A glutamate stands out on the target, a bacterial phosphopantetheine-binding protein, as a negative charge beside a largely helical patch of leucines, methionines and a phenylalanine. The binder modelled against this patch is a nanobody.

Target sequence: MNDTPASSTLLAIKNIVARIKRKPELAHSLADTADLIDEVGLDSLEMLQFMLELEESLNILIDFDRLEFSSLRSIQQLAGLLDTMPRRMPATGAV

Starting nanobody: EVQLVESGGGLVQAGGSLRLSCVASGIDSEIAVLAWYRQPPGNERDWVATIYRTLKVYADSVKGRFTVSRDNAKNTLYLQMNSLEPEDTATYYCWDIWLEIWGQGTLVTVSS

This is the structural model for those sequences.
Amino acid sequence: MNDTPASSTLLAIKNIVARIKRKPELAHSLADTADLIDEVGLDSLEMLQFMLELEESLNILIDFDRLEFSSLRSIQQLAGLLDTMPRRMPATGAV
Amino acid sequence: EVQLVESGGGLVQAGGSLRLSCVASGIDSEIAVLAWYRQPPGNERDWVATIYRTLKVYADSVKGRFTVSRDNAKNTLYLQMNSLEPEDTATYYCWDIWLEIWGQGTLVTVSS
């Protein structure tokens, strides 16, 4: 057994995508290198919702200046980048 | 007290420009998710743009014509509207997603 197991961040990404697109099967069927731009096709509001749900789920503050388009074209690369983001102290609010 | 107060609306000819302001009193700009919506006369509110820290997203109908920005020192959200079209006529509202509050709106009328 030599494969790298999916990170909890990668699994969170897949689950959030499945929820946003309202396709529960995506949580299991998305490739680890899935492209959020051209394969999944998140529109502008979906991308915003995705980022907000990532910060809440992972308890991080995403540095959007470090977020490169190449990271959005591989959710495995995105997961690796997100693992370097600082921990967020949750604010009071509803999303 | 948390308040959103819009201003800068008015009558403008098609092809013109306006800048709307939203003063966001009592809102922490580090965590706020602020949006512009618009409500054409007699219709539902439609999303226009959202800003969250440095992340800016736009409805397809306004991309390239509208720019959202903010000045943290003034607690003010801006919407720069260029190349205005008659279909941009609406009351424009500021919205805070976390607190679920609206401002009172500012009317923009674009004449042909």

All structures here are computed, and every gain, loss or lack of change is an estimate rather than a measurement. Residues are numbered sequentially along each chain, not by an antibody scheme.

The starting nanobody binds mainly through CDR2 in the model, with support from Val33 in CDR1 and Trp47 and Lys63 in the framework. It is the first lead, and each step edits whichever design leads at that point.

## Step 1: position 50

Changing threonine 50 to tyrosine in CDR2 is expected to give a weaker binder. The threonine rests against the target's Leu48, while the tyrosine variant has no reliable pose. The larger ring may be hard to accommodate in this design, and the edit is dropped.

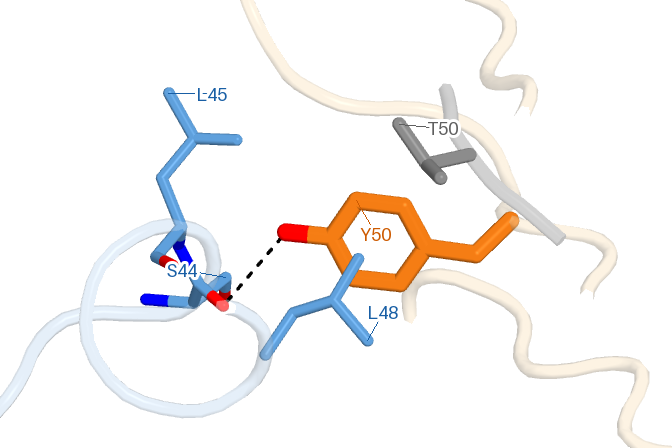
Threonine 50 to tyrosine near the target's Ser44, Leu45 and Leu48, with the old side chain in gray, the new one in orange and target residues in blue. The close-ups each come from a single predicted structure, whose polar contacts are dashed; the discussion ignores those that don't recur across predictions.

## Step 2: positions 52 and 97

Tyrosine 52 to serine in CDR2, together with isoleucine 97 to asparagine in CDR3, is strongly disfavored by the calculation. Tyr52 lies against the target's Leu52, Glu55 and Phe64 and hydrogen-bonds to Glu55, whereas Ile97 has no steady contact. The variant cannot be placed with confidence. Loss of the ring is the likelier cause, though the two edits are not separated.

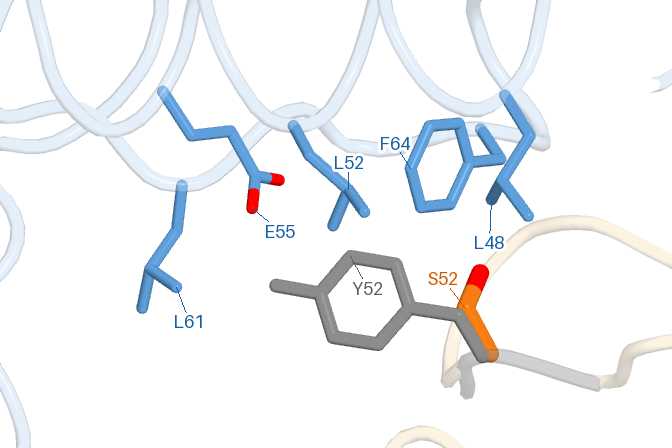
Tyrosine 52 to serine, laid onto the earlier pose, with the target's Leu48, Leu52, Glu55, Leu61 and Phe64.

## Step 3: positions 55 and 97

With leucine 55 to phenylalanine in CDR2 and isoleucine 97 to lysine, the nanobody is expected to be a stronger binder. The leucine touches the target's Met51 and Phe64, and the phenylalanine keeps both while reaching Met47 and Leu48. Lys97 only grazes the target's Gln49 and Leu52. A broad ring plausibly covers this hydrophobic surface better, but neither edit can be credited alone. Both enter the current lead.

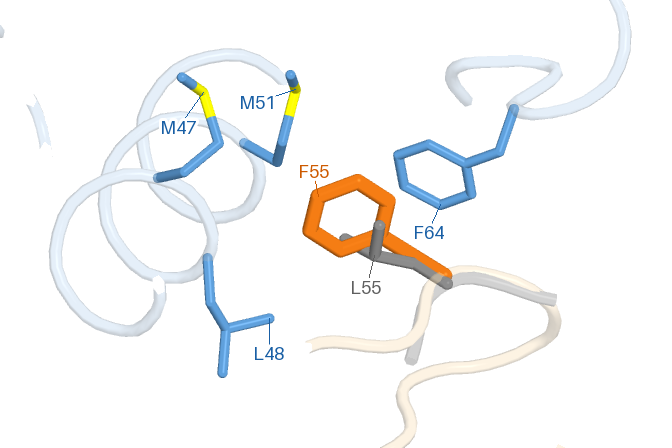
Leucine 55 to phenylalanine among the target's Met47, Leu48, Met51 and Phe64.

## Step 4: position 58

Tyrosine 58 to asparagine in CDR2 is disfavored by the calculation. Tyr58 hydrogen-bonds to the target's Ser44 through its backbone, which asparagine could also do, yet the variant's pose is uncertain. The ring may help hold this stretch of the nanobody in shape.

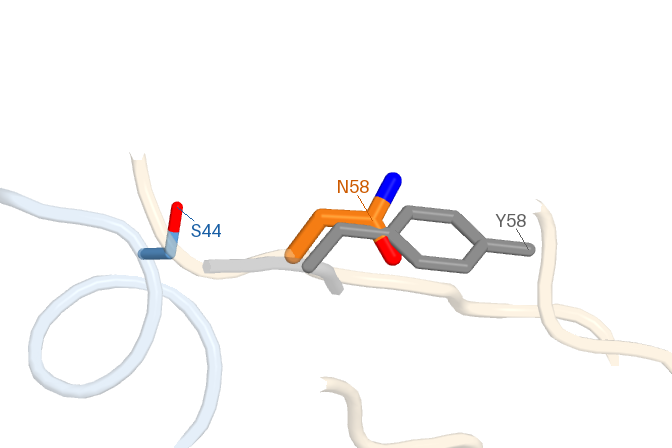
Tyrosine 58 to asparagine beside the target's Ser44.

## Step 5: positions 53 and 55

Arginine 53 to glycine and phenylalanine 55 to methionine, both in CDR2, yield what is expected to be a much weaker binder. In the current lead, Arg53 forms a salt bridge with the target's Glu55, hydrogen-bonds to the backbone of Ile62 and leans on Phe64. Glycine has no side chain to do this, and methionine replaces a rigid ring with a flexible chain. No dependable pose emerges, and either edit could be responsible.

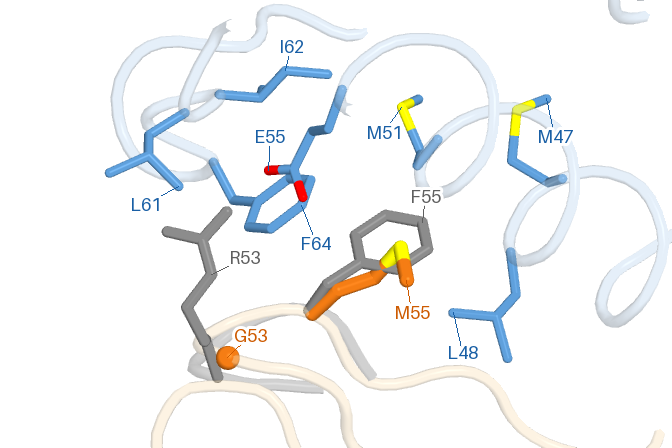
Phenylalanine 55 to methionine and arginine 53 to glycine, laid onto the earlier pose, with the target's Met47, Leu48, Met51, Glu55, Leu61, Ile62 and Phe64.

## Step 6: position 52

The calculation strongly disfavors tyrosine 52 to phenylalanine. Only a hydroxyl is removed, yet the model no longer settles on a pose. That group can donate a hydrogen bond to the target's Glu55, so the result suggests that hydrophobic packing alone is not enough here.

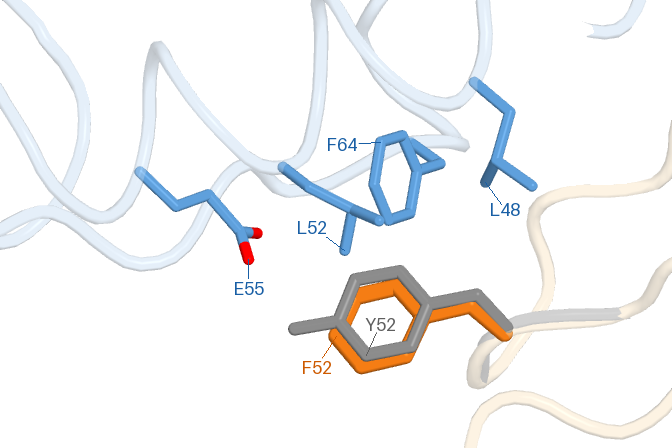
Tyrosine 52 to phenylalanine, laid onto the earlier pose, with the target's Leu48, Leu52, Glu55 and Phe64.

## Step 7: position 97

Lysine 97 to tryptophan is expected to make a weaker binder. The tryptophan sits firmly against the target's Gln49 and Leu52, which the lysine merely brushes. The added contact does not explain the loss, and the current lead keeps Lys97.

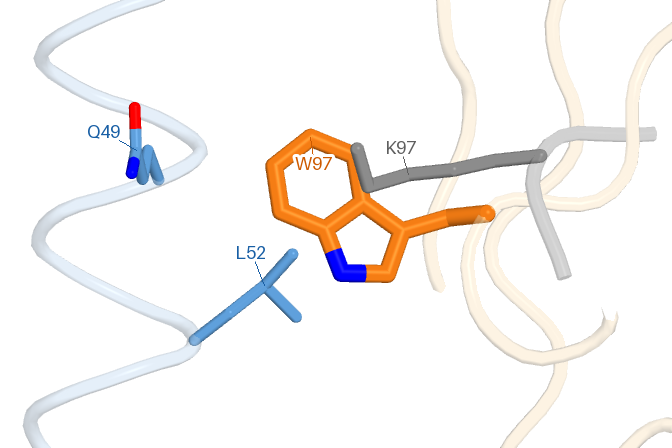
Lysine 97 to tryptophan next to the target's Gln49 and Leu52.

## Step 8: positions 52 and 98

Pairing tyrosine 52 to phenylalanine with tryptophan 98 to arginine in CDR3 is heavily disfavored by the calculation. Trp98 lies on the target's Leu52 in the current lead, and the variant has no trustworthy pose. Phe52 does comparable damage alone in step 6, so this step says little about Arg98.

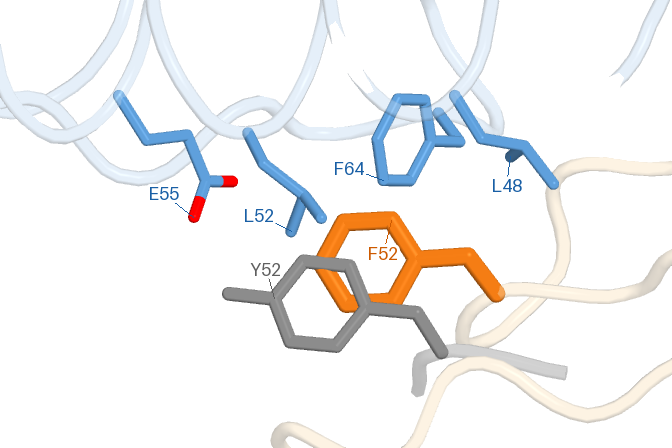
Tyrosine 52 to phenylalanine near the target's Leu48, Leu52, Glu55 and Phe64.

## Step 9: position 58

Tyrosine 58 to phenylalanine leaves predicted binding about the same. The backbone hydrogen bond to the target's Ser44 persists. Set beside the asparagine of step 4, this suggests that the ring matters here and the hydroxyl does not. The current lead retains Tyr58.

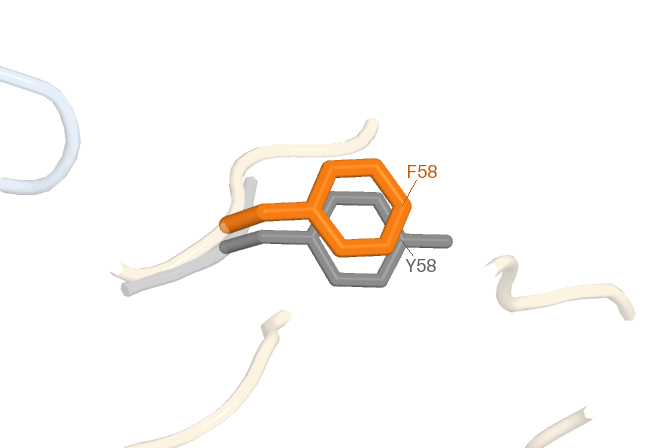
Tyrosine 58 to phenylalanine, with no target residue close enough to be drawn.

## Step 10: position 50

Threonine 50 to tyrosine, made this time on the current lead, is expected to give a much stronger binder. The ring keeps the contact with the target's Leu48 and extends to Leu45, and the nanobody's Lys63 regains a hydrogen bond to the target's Ser44.

The same edit is disfavored in step 1, and the only differences are Phe55 and Lys97. One or both may steady a pose in which the ring can cover the two leucines. Tyr50 is carried forward.

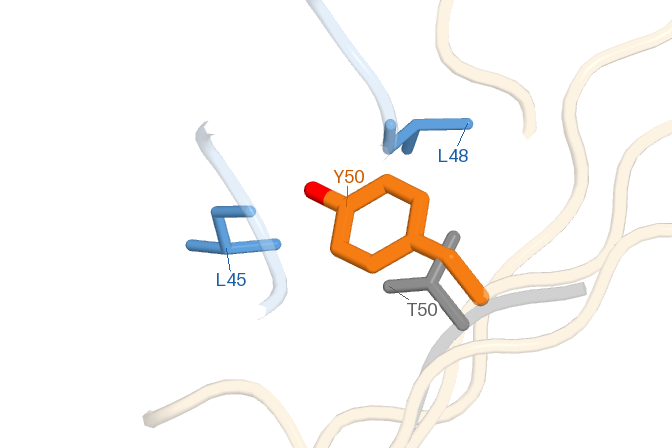
Threonine 50 to tyrosine beside the target's Leu45 and Leu48.

## Step 11: position 58

Tyrosine 58 to lysine is strongly disfavored by the calculation. Tyr58 by now only skims the target's Ser44, and the lysine makes no lasting contact. Elsewhere, the nanobody's Val57 loses the target's Leu48, and Lys63 loses its bond to Ser44. These indirect losses fit a supporting role for an aromatic ring at 58.

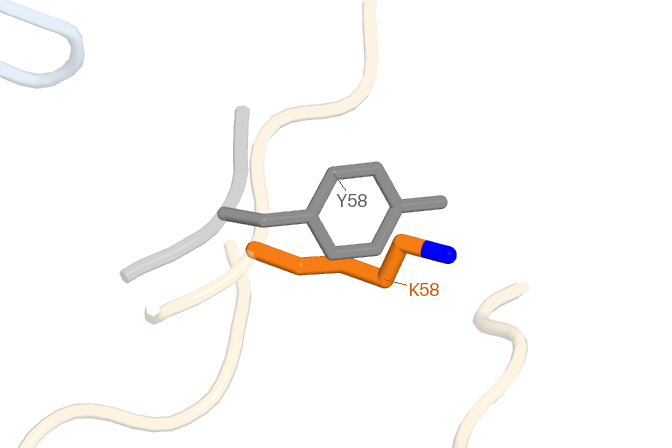
Tyrosine 58 to lysine, with no target residue near enough to be shown.

## Step 12: positions 52 and 55

A much weaker binder is expected from tyrosine 52 to valine combined with phenylalanine 55 to tyrosine. The variant's placement is unresolved. Valine cannot hydrogen-bond to the target's Glu55, and the new tyrosine would bring a hydroxyl to a hydrophobic surface. The earlier results at 52 could account for the loss, leaving the effect of Tyr55 unknown.

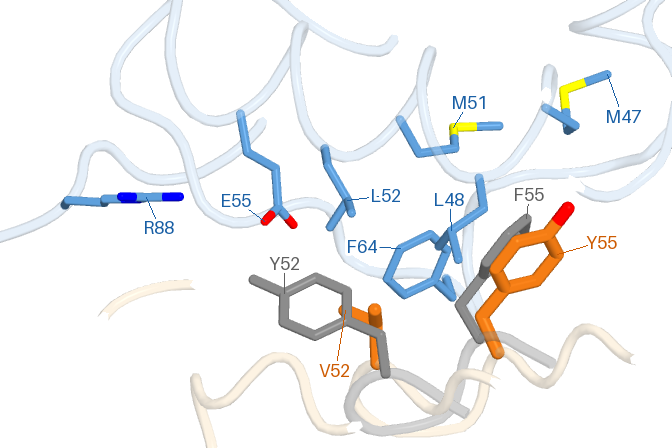
Phenylalanine 55 to tyrosine and tyrosine 52 to valine, with the target's Met47, Leu48, Met51, Leu52, Glu55, Phe64 and Arg88.

## Step 13: position 53

Arginine 53 to tyrosine is sharply disfavored by the calculation. No convincing pose remains. A tyrosine could pack near the target's Phe64, but it cannot form a salt bridge with Glu55. This single edit points to the arginine's charge and reach, including its bond to the target's Ile62 backbone, as important.

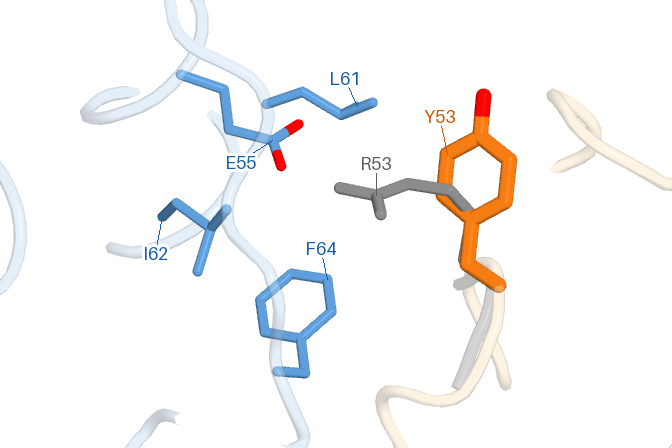
Arginine 53 to tyrosine, laid onto the earlier pose, with the target's Glu55, Leu61, Ile62 and Phe64.

## Step 14: position 98

Tryptophan 98 to arginine, on its own, is favored by the calculation. The contacts do not explain why: packing on the target's Leu52 gives way to a like charge near its Arg88. The nanobody's Val57 also leaves the target's Leu48, and Lys63 loses its bond to Ser44. Arg98 joins the current lead.

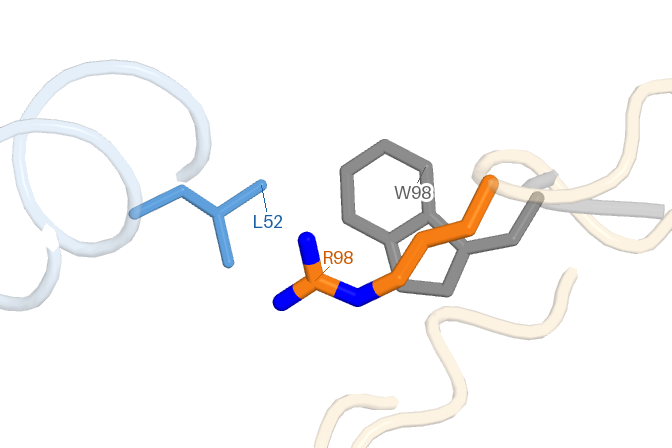
Tryptophan 98 to arginine near the target's Leu52.

## Step 15: position 54

After threonine 54 to histidine in CDR2, the nanobody is expected to be a far weaker binder. Both side chains make only glancing contact with the target's Phe64 and Asp65, but the neighboring Phe55 loses the target's Met51. The bulkier histidine may disturb the loop that positions this ring.

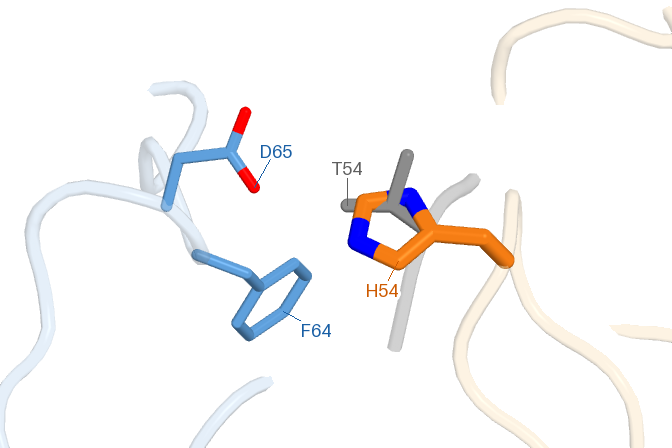
Threonine 54 to histidine beside the target's Phe64 and Asp65.

## Step 16: positions 50 and 53

The calculation strongly disfavors tyrosine 50 to isoleucine together with arginine 53 to tryptophan. The pose shifts. Ile50 keeps the target's Leu48 but not Leu45. Trp53 spreads over the target's Met51, Phe64, Leu67, Glu68, Phe69 and Leu72, without the salt bridge or backbone bond of the arginine.

The nanobody's Tyr52 gains the target's Leu48 and Arg98 bonds to its Ile62 backbone, while Val33, Trp47 and Phe55 lose the target's Leu52, Leu45 and Met51, respectively. The new packing apparently fails to repay these losses, though each edit's share is unknown.

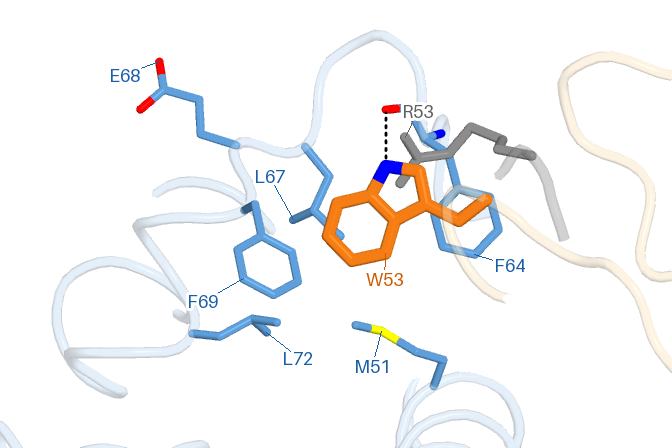
Arginine 53 to tryptophan, with the old binder laid onto the new pose, among the target's Met51, Phe64, Leu67, Glu68, Phe69 and Leu72.

## Step 17: position 52

Tyrosine 52 to lysine is expected to produce a much weaker binder. Lysine could in principle pair with the target's Glu55, but the model finds no secure pose. Together with step 6, this suggests that the position needs both a ring and a hydrogen-bond donor.

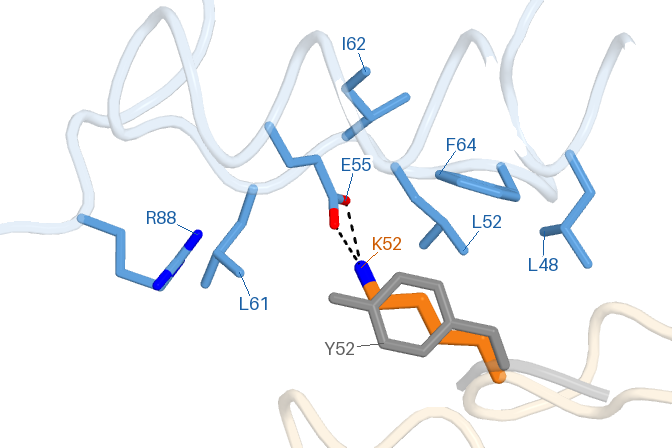
Tyrosine 52 to lysine, with the target's Leu48, Leu52, Glu55, Leu61, Ile62, Phe64 and Arg88.

## What the predictions favor

The best design overall comes from step 14 and carries Tyr50, Phe55, Lys97 and Arg98. It has a confidently modelled interface and is expected to be a much stronger binder than the start.

Final nanobody: EVQLVESGGGLVQAGGSLRLSCVASGIDSEIAVLAWYRQPPGNERDWVAYIYRTFKVYADSVKGRFTVSRDNAKNTLYLQMNSLEPEDTATYYCWDKRLEIWGQGTLVTVSS

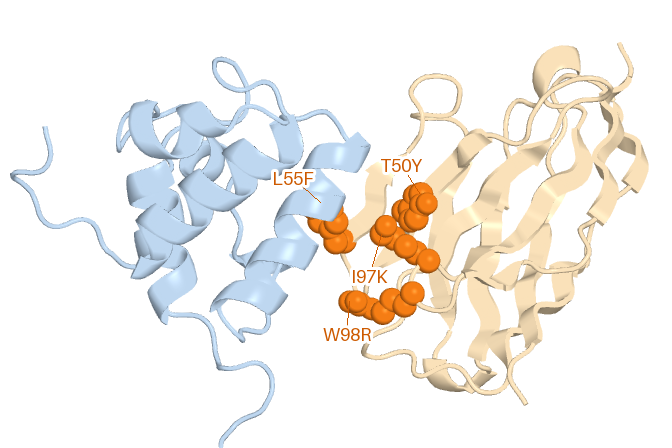
The final complex, with the target in pale blue, the nanobody in pale orange and side chains that differ from the start as orange spheres.

The predictions favor a CDR2 that meets the target's Glu55 with two partners: Tyr52, whose ring also covers the target's Leu52 and Phe64, and Arg53, which also reaches the target's Ile62 backbone. Every variant that replaces either is strongly disfavored.

The neighboring hydrophobic surface suits aromatic side chains. Phe55 spans the target's Met47, Leu48, Met51 and Phe64, and Tyr50 covers its Leu45 and Leu48, although Tyr50 is favored only with Phe55 and Lys97 in place. The nanobody's Val33, Trp47 and Val57 complete the packing. In CDR3, lysine at 97 and arginine at 98 are each preferred to tryptophan, for reasons the contacts leave open.

The calculations argue against removing the ring at binder position 58, placing histidine at 54, and trading the polar bonds to the target's Glu55 for more hydrophobic contact.